The starting design is a 73-residue minibinder against a DUF2931 domain-containing protein from Pseudomonas. Its N-terminal loop runs along a target strand, while its first and third helices cover a largely hydrophobic, helical surface. All structures and binding changes here are computed, and none were measured in the lab.

Target sequence: MSSPTVKQQLWRWLVVLGVLAWVGYQIHALIEAPGQTSFVSESGRYRFQNVPARSWLIPFGGMGYMRVTDRERPGEVWRTPLYDLQSLDMRDFEDEAEVGIYWINFNKRDRHFDIAMPQWEPHWLNSFIANTDYTVAEEQARCRKPEHLVRYFWDLWLWLVWVSDYPCTQTEYYINPPPVYQP

Starting design: RKKKHENGATGAEMFADFLQAILDIQNGKSIDEAFEDFKQDMKEAGADASSSPMFAFLRLLLKFLFDDDFFDQ

A model of the two together, with the target as the first chain:
Amino acid sequence: MSSPTVKQQLWRWLVVLGVLAWVGYQIHALIEAPGQTSFVSESGRYRFQNVPARSWLIPFGGMGYMRVTDRERPGEVWRTPLYDLQSLDMRDFEDEAEVGIYWINFNKRDRHFDIAMPQWEPHWLNSFIANTDYTVAEEQARCRKPEHLVRYFWDLWLWLVWVSDYPCTQTEYYINPPPVYQP
Amino acid sequence: RKKKHENGATGAEMFADFLQAILDIQNGKSIDEAFEDFKQDMKEAGADASSSPMFAFLRLLLKFLFDDDFFDQ
Repeated sequence: MSSPTVKQQLWRWLVVLGVLAWVGYQIHALIEAPGQTSFVSESGRYRFQNVPARSWLIPFGGMGYMRVTDRERPGEVWRTPLYDLQSLDMRDFEDEAEVGIYWINFNKRDRHFDIAMPQWEPHWLNSFIANTDYTVAEEQARCRKPEHLVRYFWDLWLWLVWVSDYPCTQTEYYINPPPVYQP
Repeated sequence: RKKKHENGATGAEMFADFLQAILDIQNGKSIDEAFEDFKQDMKEAGADASSSPMFAFLRLLLKFLFDDDFFDQ
């Protein structure tokens, strides 16, 4: 009855499925990406790996996430949401209940991340990358640091536009960083 | 103040809900109705403003797939 629409419908399905498969592949590659920097916790039980997010889905780069592996249970791998790689501080800490780095705390029992990373912004990919609950400190202001000269001028323009509405030049600070990260 | 975020269940739920929207359209639901149901389900599961570009893209995919007049406009 609709023979011309059958070929058109098949072509439409192939296009849509191809696009979805490509996006799914990009997400899978992000989840399985090799870690760049790692350390093992003081107890020897937890491996923390910083994973730079290199994907077509993050075209401007500069983002990454933390992958935590329980070395006594190798199938248990936990991922934070995306964060700005320039804000990363790998000073580590571990006590009886928690383990982590300066801005990122992992609760051993609840498998929960408490994130106080500066300039953190939500990203739609976090629905796929993060695989456990997390809490993020409320941001004071969204201010970007220049990563590149071209981007610096673009960010300066955005800063000028937003200064009338938002204090992007405000000195960044945290209301209450987790106590385990105090020197 | 801290803001809690639930884990990647939203991502897996997004795939399931989008497939459900496709099935609903195949069963006779209008494209707009199925997409609005999908979007509402995702907001209830925790989707926020950062998902808006993806919602626009997914709506375009549904229209491309099911709207016979998509390119004839």

Trial 1 is p.Ser51Tyr, in binder helix 3, where serine only grazes target Trp124. Placed in the starting design, the mutation shifts predicted binding favorably. Tyrosine rests against target Trp124 and hydrogen-bonds to target Ser127, and the binder repositions, gaining hydrogen bonds along its N-terminal loop. The larger side chain probably bridges a gap that serine cannot. This variant becomes the current lead.

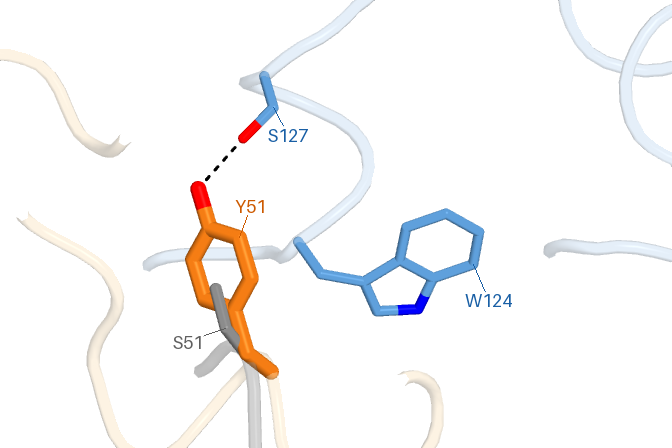
The p.Ser51Tyr site, with the old side chain in gray, the new one in orange, and target Trp124 and Ser127 in blue. These views use one predicted model apiece and draw its polar contacts as dashes; the description keeps to bonds found in a majority of the models.

Trial 2 pairs p.Ala9Pro with p.Gln26Val. Loop residue Ala9 hydrogen-bonds through its backbone to target Ser127, and Gln26 in helix 1 brushes target Trp13. The predicted result for binding is a gain over the current lead. Pro9 keeps the bond, Val26 has no lasting contact, and the pose moves. Proline may stiffen the loop, though neither mutation is tested alone. Both carry forward.

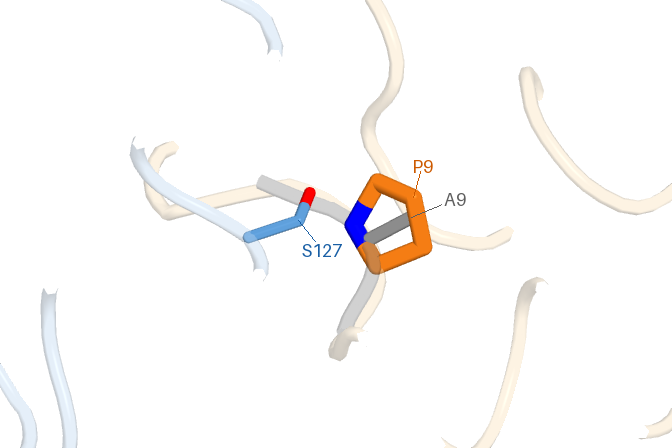
The p.Ala9Pro site beside target Ser127.

Trial 3 makes p.Leu61Tyr and p.Phe64Ile in helix 3. Leu61 contacts target Leu20, and Phe64 lies against target Trp11, Arg12, Val15 and Val16. The variant's predicted affinity comes out far behind the current lead's. No reliable pose emerges. Tyrosine may crowd a nonpolar patch, and isoleucine may cover too little of the surface the ring occupied.

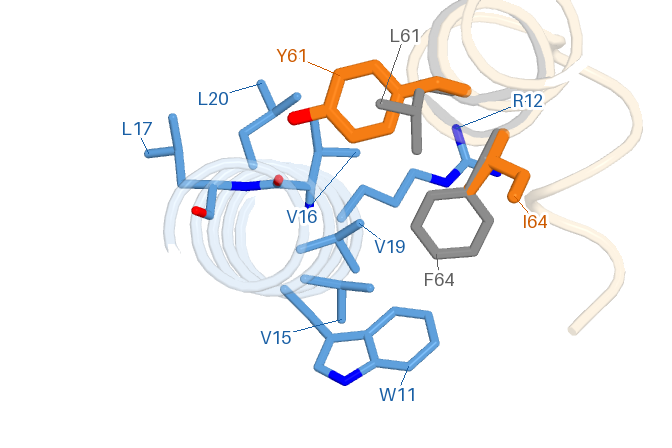
p.Leu61Tyr and p.Phe64Ile overlaid on the earlier pose, near target Trp11, Arg12, Val15, Val16 and Leu20.

Trial 4 combines p.Tyr51Phe and p.Phe57Tyr, also in helix 3. Tyr51 engages target Trp124 and Ser127, and Phe57 covers target Val19 and Val23. Swapped into the current lead, the pair impairs modelled binding. Phe51 keeps the tryptophan contact without the hydrogen bond, and Tyr57 finds no stable partner in the shifted pose. Removing a useful hydroxyl and adding one beside valines could each contribute.

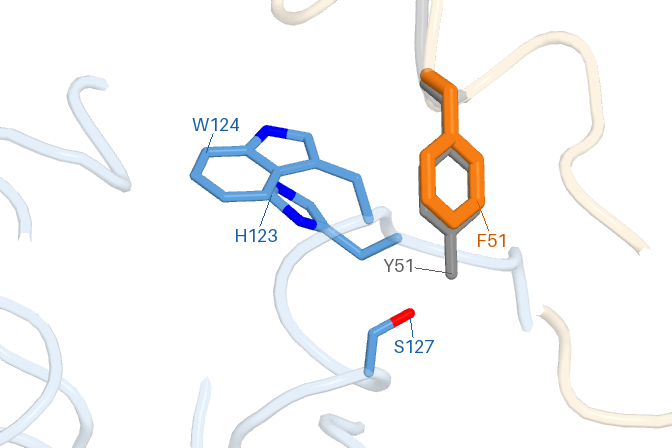
p.Tyr51Phe with target His123, Trp124 and Ser127.

Trial 5 tries p.Phe64Glu and p.Leu65Met. Phe64 occupies the patch around target Val15 and Val16. Leu65 contacts target Arg12, Trp13 and Val16, and its backbone bonds to target Gln9. When both mutations enter the current lead, predicted binding declines sharply. The binder cannot be placed with confidence. A charge against valines is a plausible cause, even with target Arg12 nearby, but methionine may share the blame.

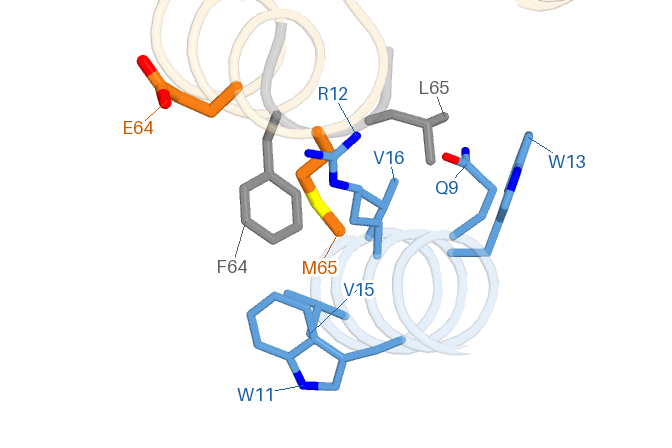
p.Phe64Glu and p.Leu65Met on the earlier pose, with target Gln9, Trp11, Arg12, Trp13, Val15 and Val16.

Trial 6, p.Lys4Tyr, replaces a loop lysine that forms a salt bridge with target Asp133. In predicted binding, it leaves the binder on par with the current lead. Tyr4 makes no persistent contact, so the salt bridge seems dispensable. The mutation is not kept.

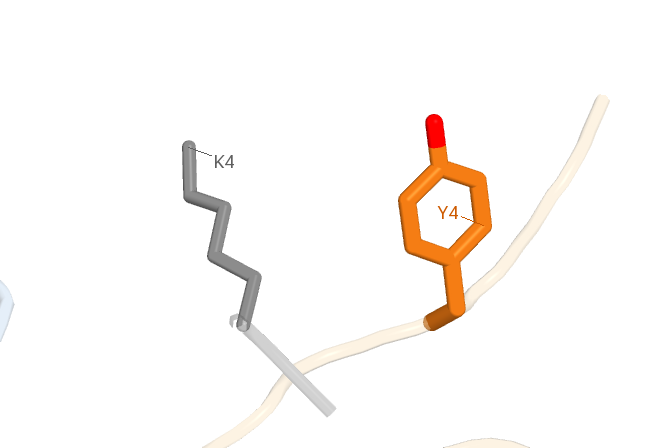
p.Lys4Tyr with the old binder overlaid on the new pose, and no target residue close enough to draw.

Trial 7 puts p.Lys2Arg and p.Asn7Arg in the same loop. Lys2 has no regular partner, while Asn7 touches target Tyr134 and bonds to its backbone. Placed in the current lead, the mutations leave predicted binding about where it was. In a shifted pose, Arg2 reaches target Glu139, and Arg7 spans target Ala130 to Tyr134, with hydrogen bonds to the backbone and a salt bridge to target Asp133. The extra contacts do not explain the flat result, and the current lead stays.

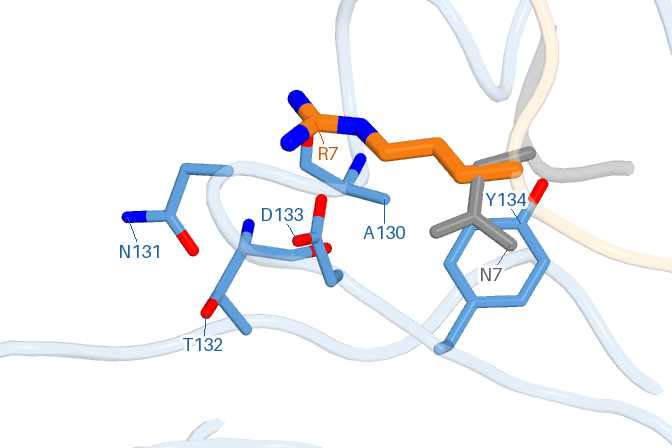
p.Asn7Arg along target Ala130 to Tyr134.

Trial 8 joins p.Asn7Arg to p.Tyr51His, changing the residues that meet target Tyr134 and target Trp124 and Ser127, respectively. Here the computed result is a loss of binding relative to the current lead. Arg7 merely rests on target Tyr134. His51 keeps both of tyrosine's interactions, but the pose moves and binder Asp48 leaves target Pro122. The smaller, more polar ring may fit less well, although the arginine could also matter.

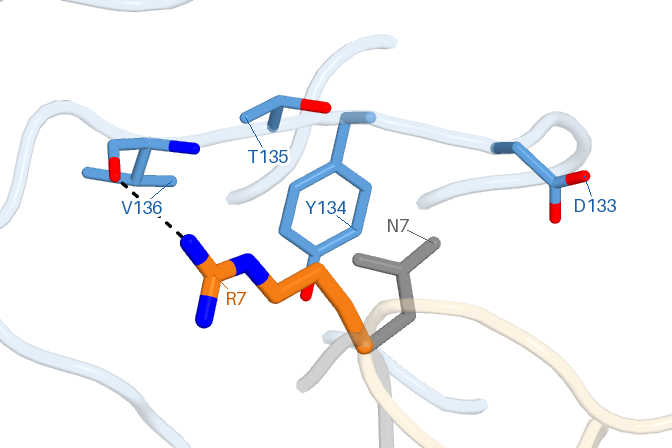
p.Asn7Arg beside target Asp133 to Val136.

Trial 9 tests p.Met14Glu in helix 1 and p.Phe66Lys in helix 3. Met14 leans on target Phe128, and Phe66 on target Trp13. Set against the current lead, the expected affinity falls far behind. There is no dependable pose to inspect, but both mutations put charges where nonpolar side chains met aromatic rings, which likely makes burial costly.

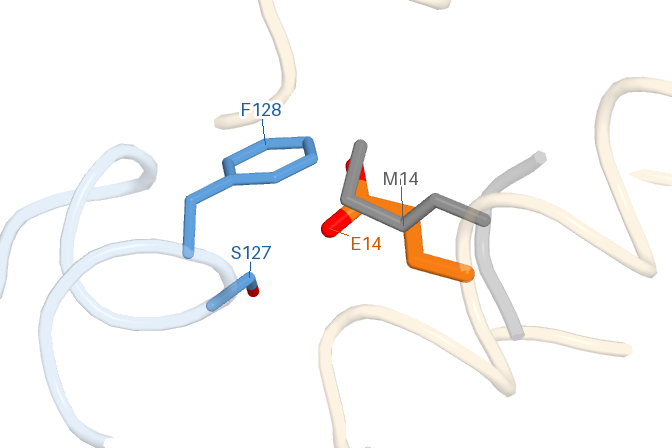
p.Met14Glu on the earlier pose, beside target Ser127 and Phe128.

Trial 10 makes p.Met14Ile and p.Phe15Ile in helix 1. Met14 contacts target Phe128, whereas Phe15 has no consistent target contact. Swapped into the current lead, the mutations boost predicted binding. The pose adjusts, and both isoleucines meet target Phe128. Neighboring branched side chains may cradle that ring better than methionine alone. Both carry forward.

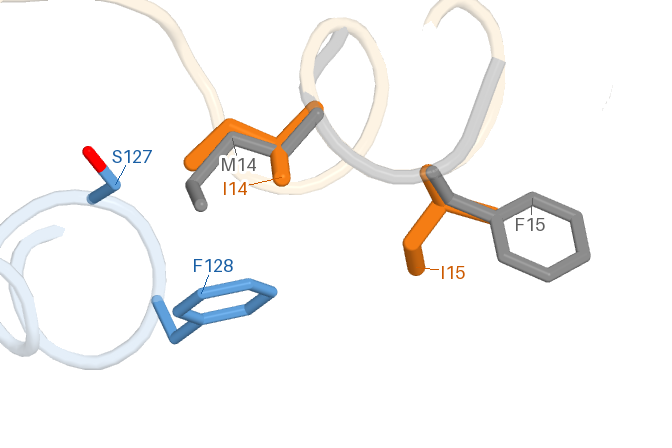
p.Met14Ile and p.Phe15Ile with target Ser127 and Phe128.

Trial 11 combines p.Ile14Met, at the contact with target Phe128, and p.Tyr51Leu, at the contact with target Trp124 and Ser127. When these are introduced into the current lead, modelled binding declines. Met14 touches target Ser127 and Phe128, while Leu51 stays on the tryptophan without a hydrogen bond. Binder Asp48 and Phe57 also lose target Pro122 and Val23, respectively. The missing hydroxyl may matter, as may undoing half of the isoleucine pair.

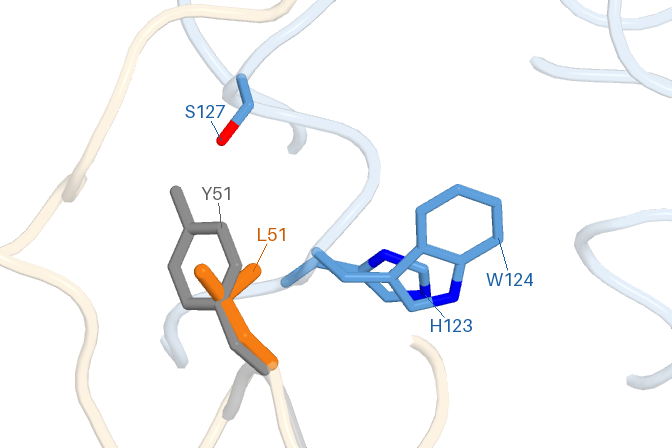
p.Tyr51Leu near target His123, Trp124 and Ser127.

Trial 12 brings p.Pro9Val and p.Tyr51Glu. Both old residues hydrogen-bond to target Ser127, and Tyr51 also covers target Trp124. The pair is predicted to make the binder inferior to the current lead. All of those interactions survive, so contacts alone do not explain it. Glutamate may be a poor neighbor for tryptophan, or the loop may loosen without proline.

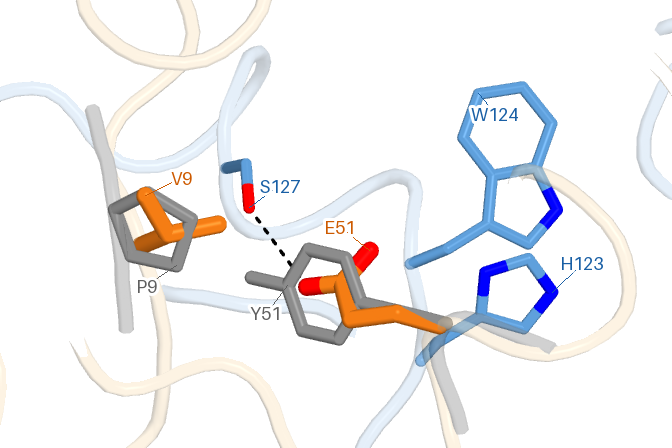
p.Pro9Val and p.Tyr51Glu with target His123, Trp124 and Ser127.

Trial 13 changes both ends of helix 3 with p.Ser50Gln and p.Phe66Val. Ser50 sits against target Pro122 and His123, and Phe66 against target Trp13. In the current lead, these mutations shift computed binding unfavorably. Gln50 retains only the proline, which binder Asp48 no longer touches, and Val66 just skims target Arg12. Valine is probably too short to reach the tryptophan, and glutamine may be too bulky for its site.

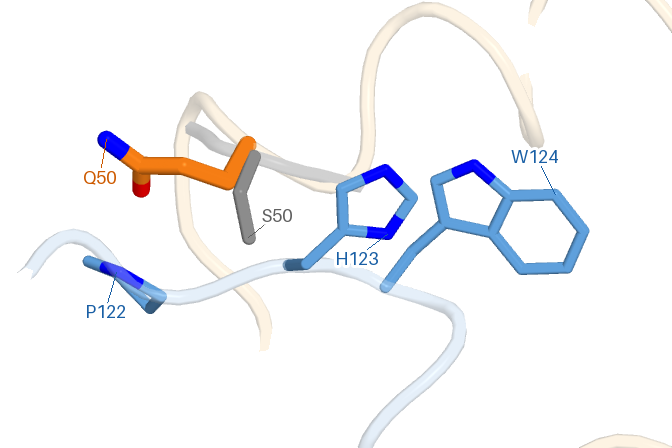
p.Ser50Gln beside target Pro122, His123 and Trp124.

Trial 14 pairs p.Asn7Arg with p.Thr10Asn in the loop, where Asn7 holds target Tyr134 and Thr10 lightly touches target Ser127. The predicted result for binding is near parity with the current lead. Arg7 rebuilds its network from trial 7, and Asn10 remains marginal. Ordering and desolvating a long, charged side chain may offset the added bonds. Neither mutation is kept.

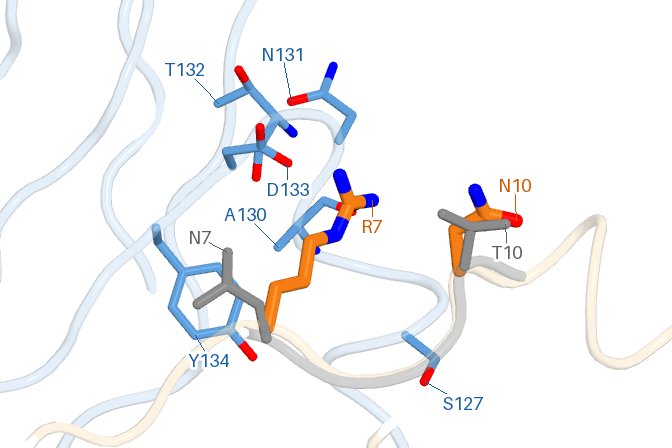
p.Asn7Arg and p.Thr10Asn with target Ser127 and Ala130 to Tyr134.

Trial 15 tries p.Asn7Met and p.Ile14Leu, at the contacts with target Tyr134 and Phe128, respectively. The modelled affinity comes out about even with the current lead's. The pose changes, with Met7 lying along target Ala130, Thr132 and Tyr134 and bonding to the tyrosine backbone to backbone. Leu14 still meets target Phe128. Both sites appear to allow some variation, and the current lead is unchanged.

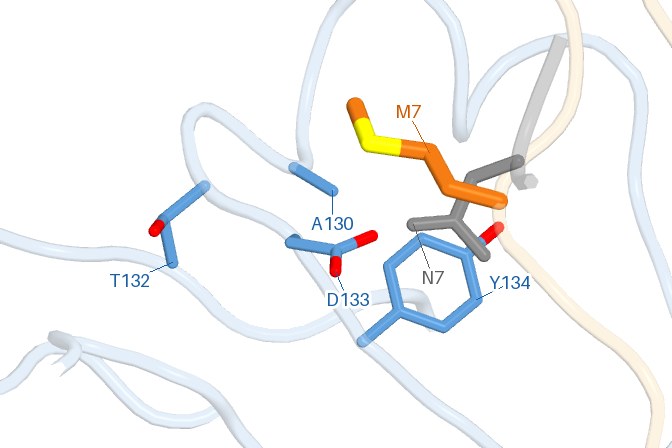
p.Asn7Met with target Ala130, Thr132, Asp133 and Tyr134.

Trial 16 combines p.Asn7Val with p.Leu65Asp. Asn7 borders target Tyr134, and Leu65 nestles among target Arg12, Trp13 and Val16. With both introduced into the current lead, predicted binding drops steeply. No trustworthy pose results. Since binder position 7 accepts other side chains, the likelier cause is aspartate's charge in a hydrophobic site, though valine is not cleared.

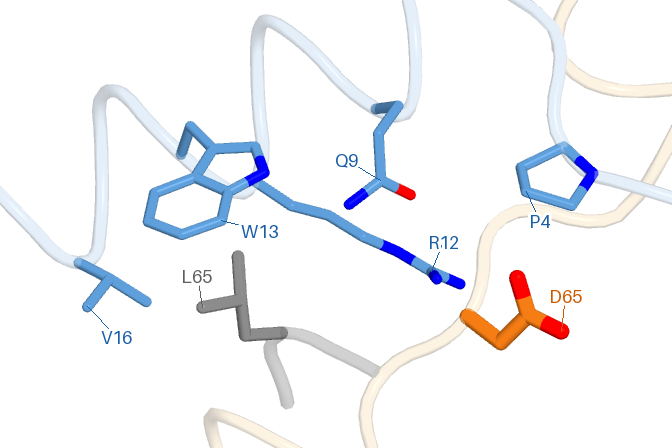
p.Leu65Asp on the earlier pose, with target Pro4, Gln9, Arg12, Trp13 and Val16.

Trial 17 places p.Asp67Pro and p.Asp68Lys in the C-terminal loop. Asp67 grazes target Arg12, while Asp68 forms a salt bridge with it and touches target Pro4. The binder is expected to remain on par with the current lead. Lys68 disengages, but as the pose moves, Pro67 settles against target Arg12 and binder Phe70 reaches target Gln9. The new packing may compensate, or the salt bridge may count for little. Neither mutation carries forward.

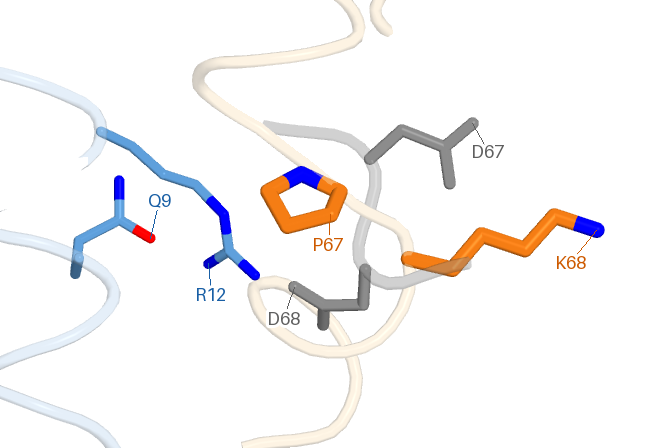
p.Asp67Pro and p.Asp68Lys near target Gln9 and Arg12, with the old binder overlaid on the new pose.

Trial 18 makes p.Phe64Met and p.Leu65Phe, where the old helix 3 residues together cover target Arg12, Trp13, Val15 and Val16. In terms of predicted binding, the variant is inferior to the current lead. Both new residues touch target Val16 and bond through their backbones to target Arg12, but Met64 misses target Val15. Phe65 contacts target Trp13, which binder Phe66 now loses. Shape apparently matters here as well as hydrophobicity.

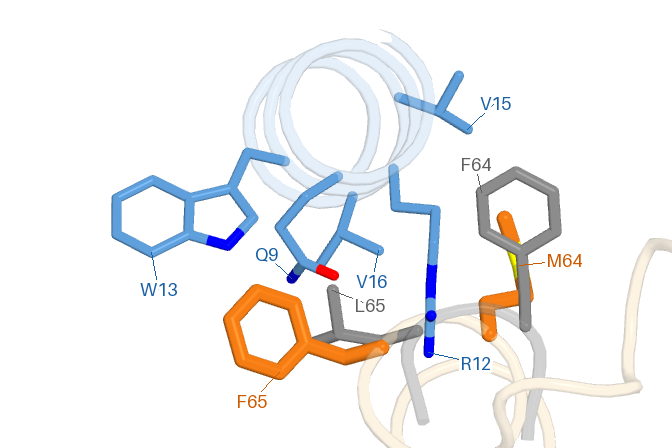
p.Phe64Met and p.Leu65Phe with target Gln9, Arg12, Trp13, Val15 and Val16.

The best design overall is the trial 10 variant, carrying p.Ala9Pro, p.Met14Ile, p.Phe15Ile, p.Gln26Val and p.Ser51Tyr. Its interface is confidently modelled, and its predicted binding ranks far above the starting design's.

Final sequence: RKKKHENGPTGAEIIADFLQAILDIVNGKSIDEAFEDFKQDMKEAGADASYSPMFAFLRLLLKFLFDDDFFDQ

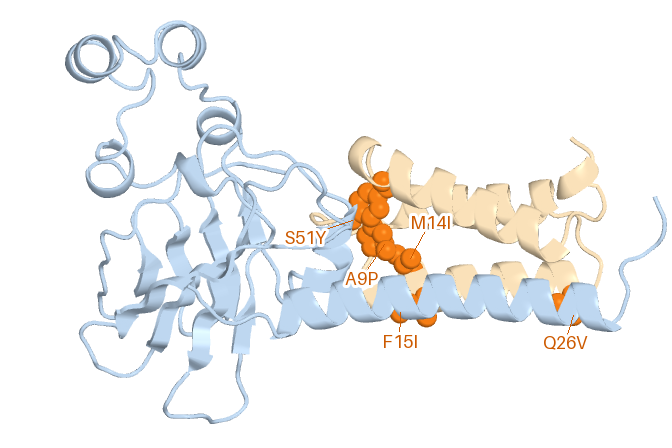
The final complex, with the target in pale blue, the binder in pale orange, and side chains that differ from the start as orange spheres.

For this target, the predictions favor a binder that covers two patches. On the target helix from Arg12 to Val23, they favor a hydrophobic face made of binder Phe57, Leu61, Phe64, Leu65 and Phe66. Around target Pro122 to Phe128, they favor a small Ser50, nonpolar Met54, aliphatic residues at 14 and 15, and Pro9 in the binder's preceding loop. Binder Tyr51, which offers both a ring and a hydroxyl, has the most direct support. Most other preferences rest on paired mutations, and Met54 is never varied.

Binder loop positions 2, 4, 7, 10, 67 and 68 look more permissive, and extra contacts there bring no clear predicted gain. The main thing to avoid is charge at binder positions 14 and 64 to 66, since every variant carrying one there ranks far worse. Variants that add hydroxyls at 57 or 61, reshape the hydrophobic face of helix 3, or replace Tyr51 are also predicted to bind less well.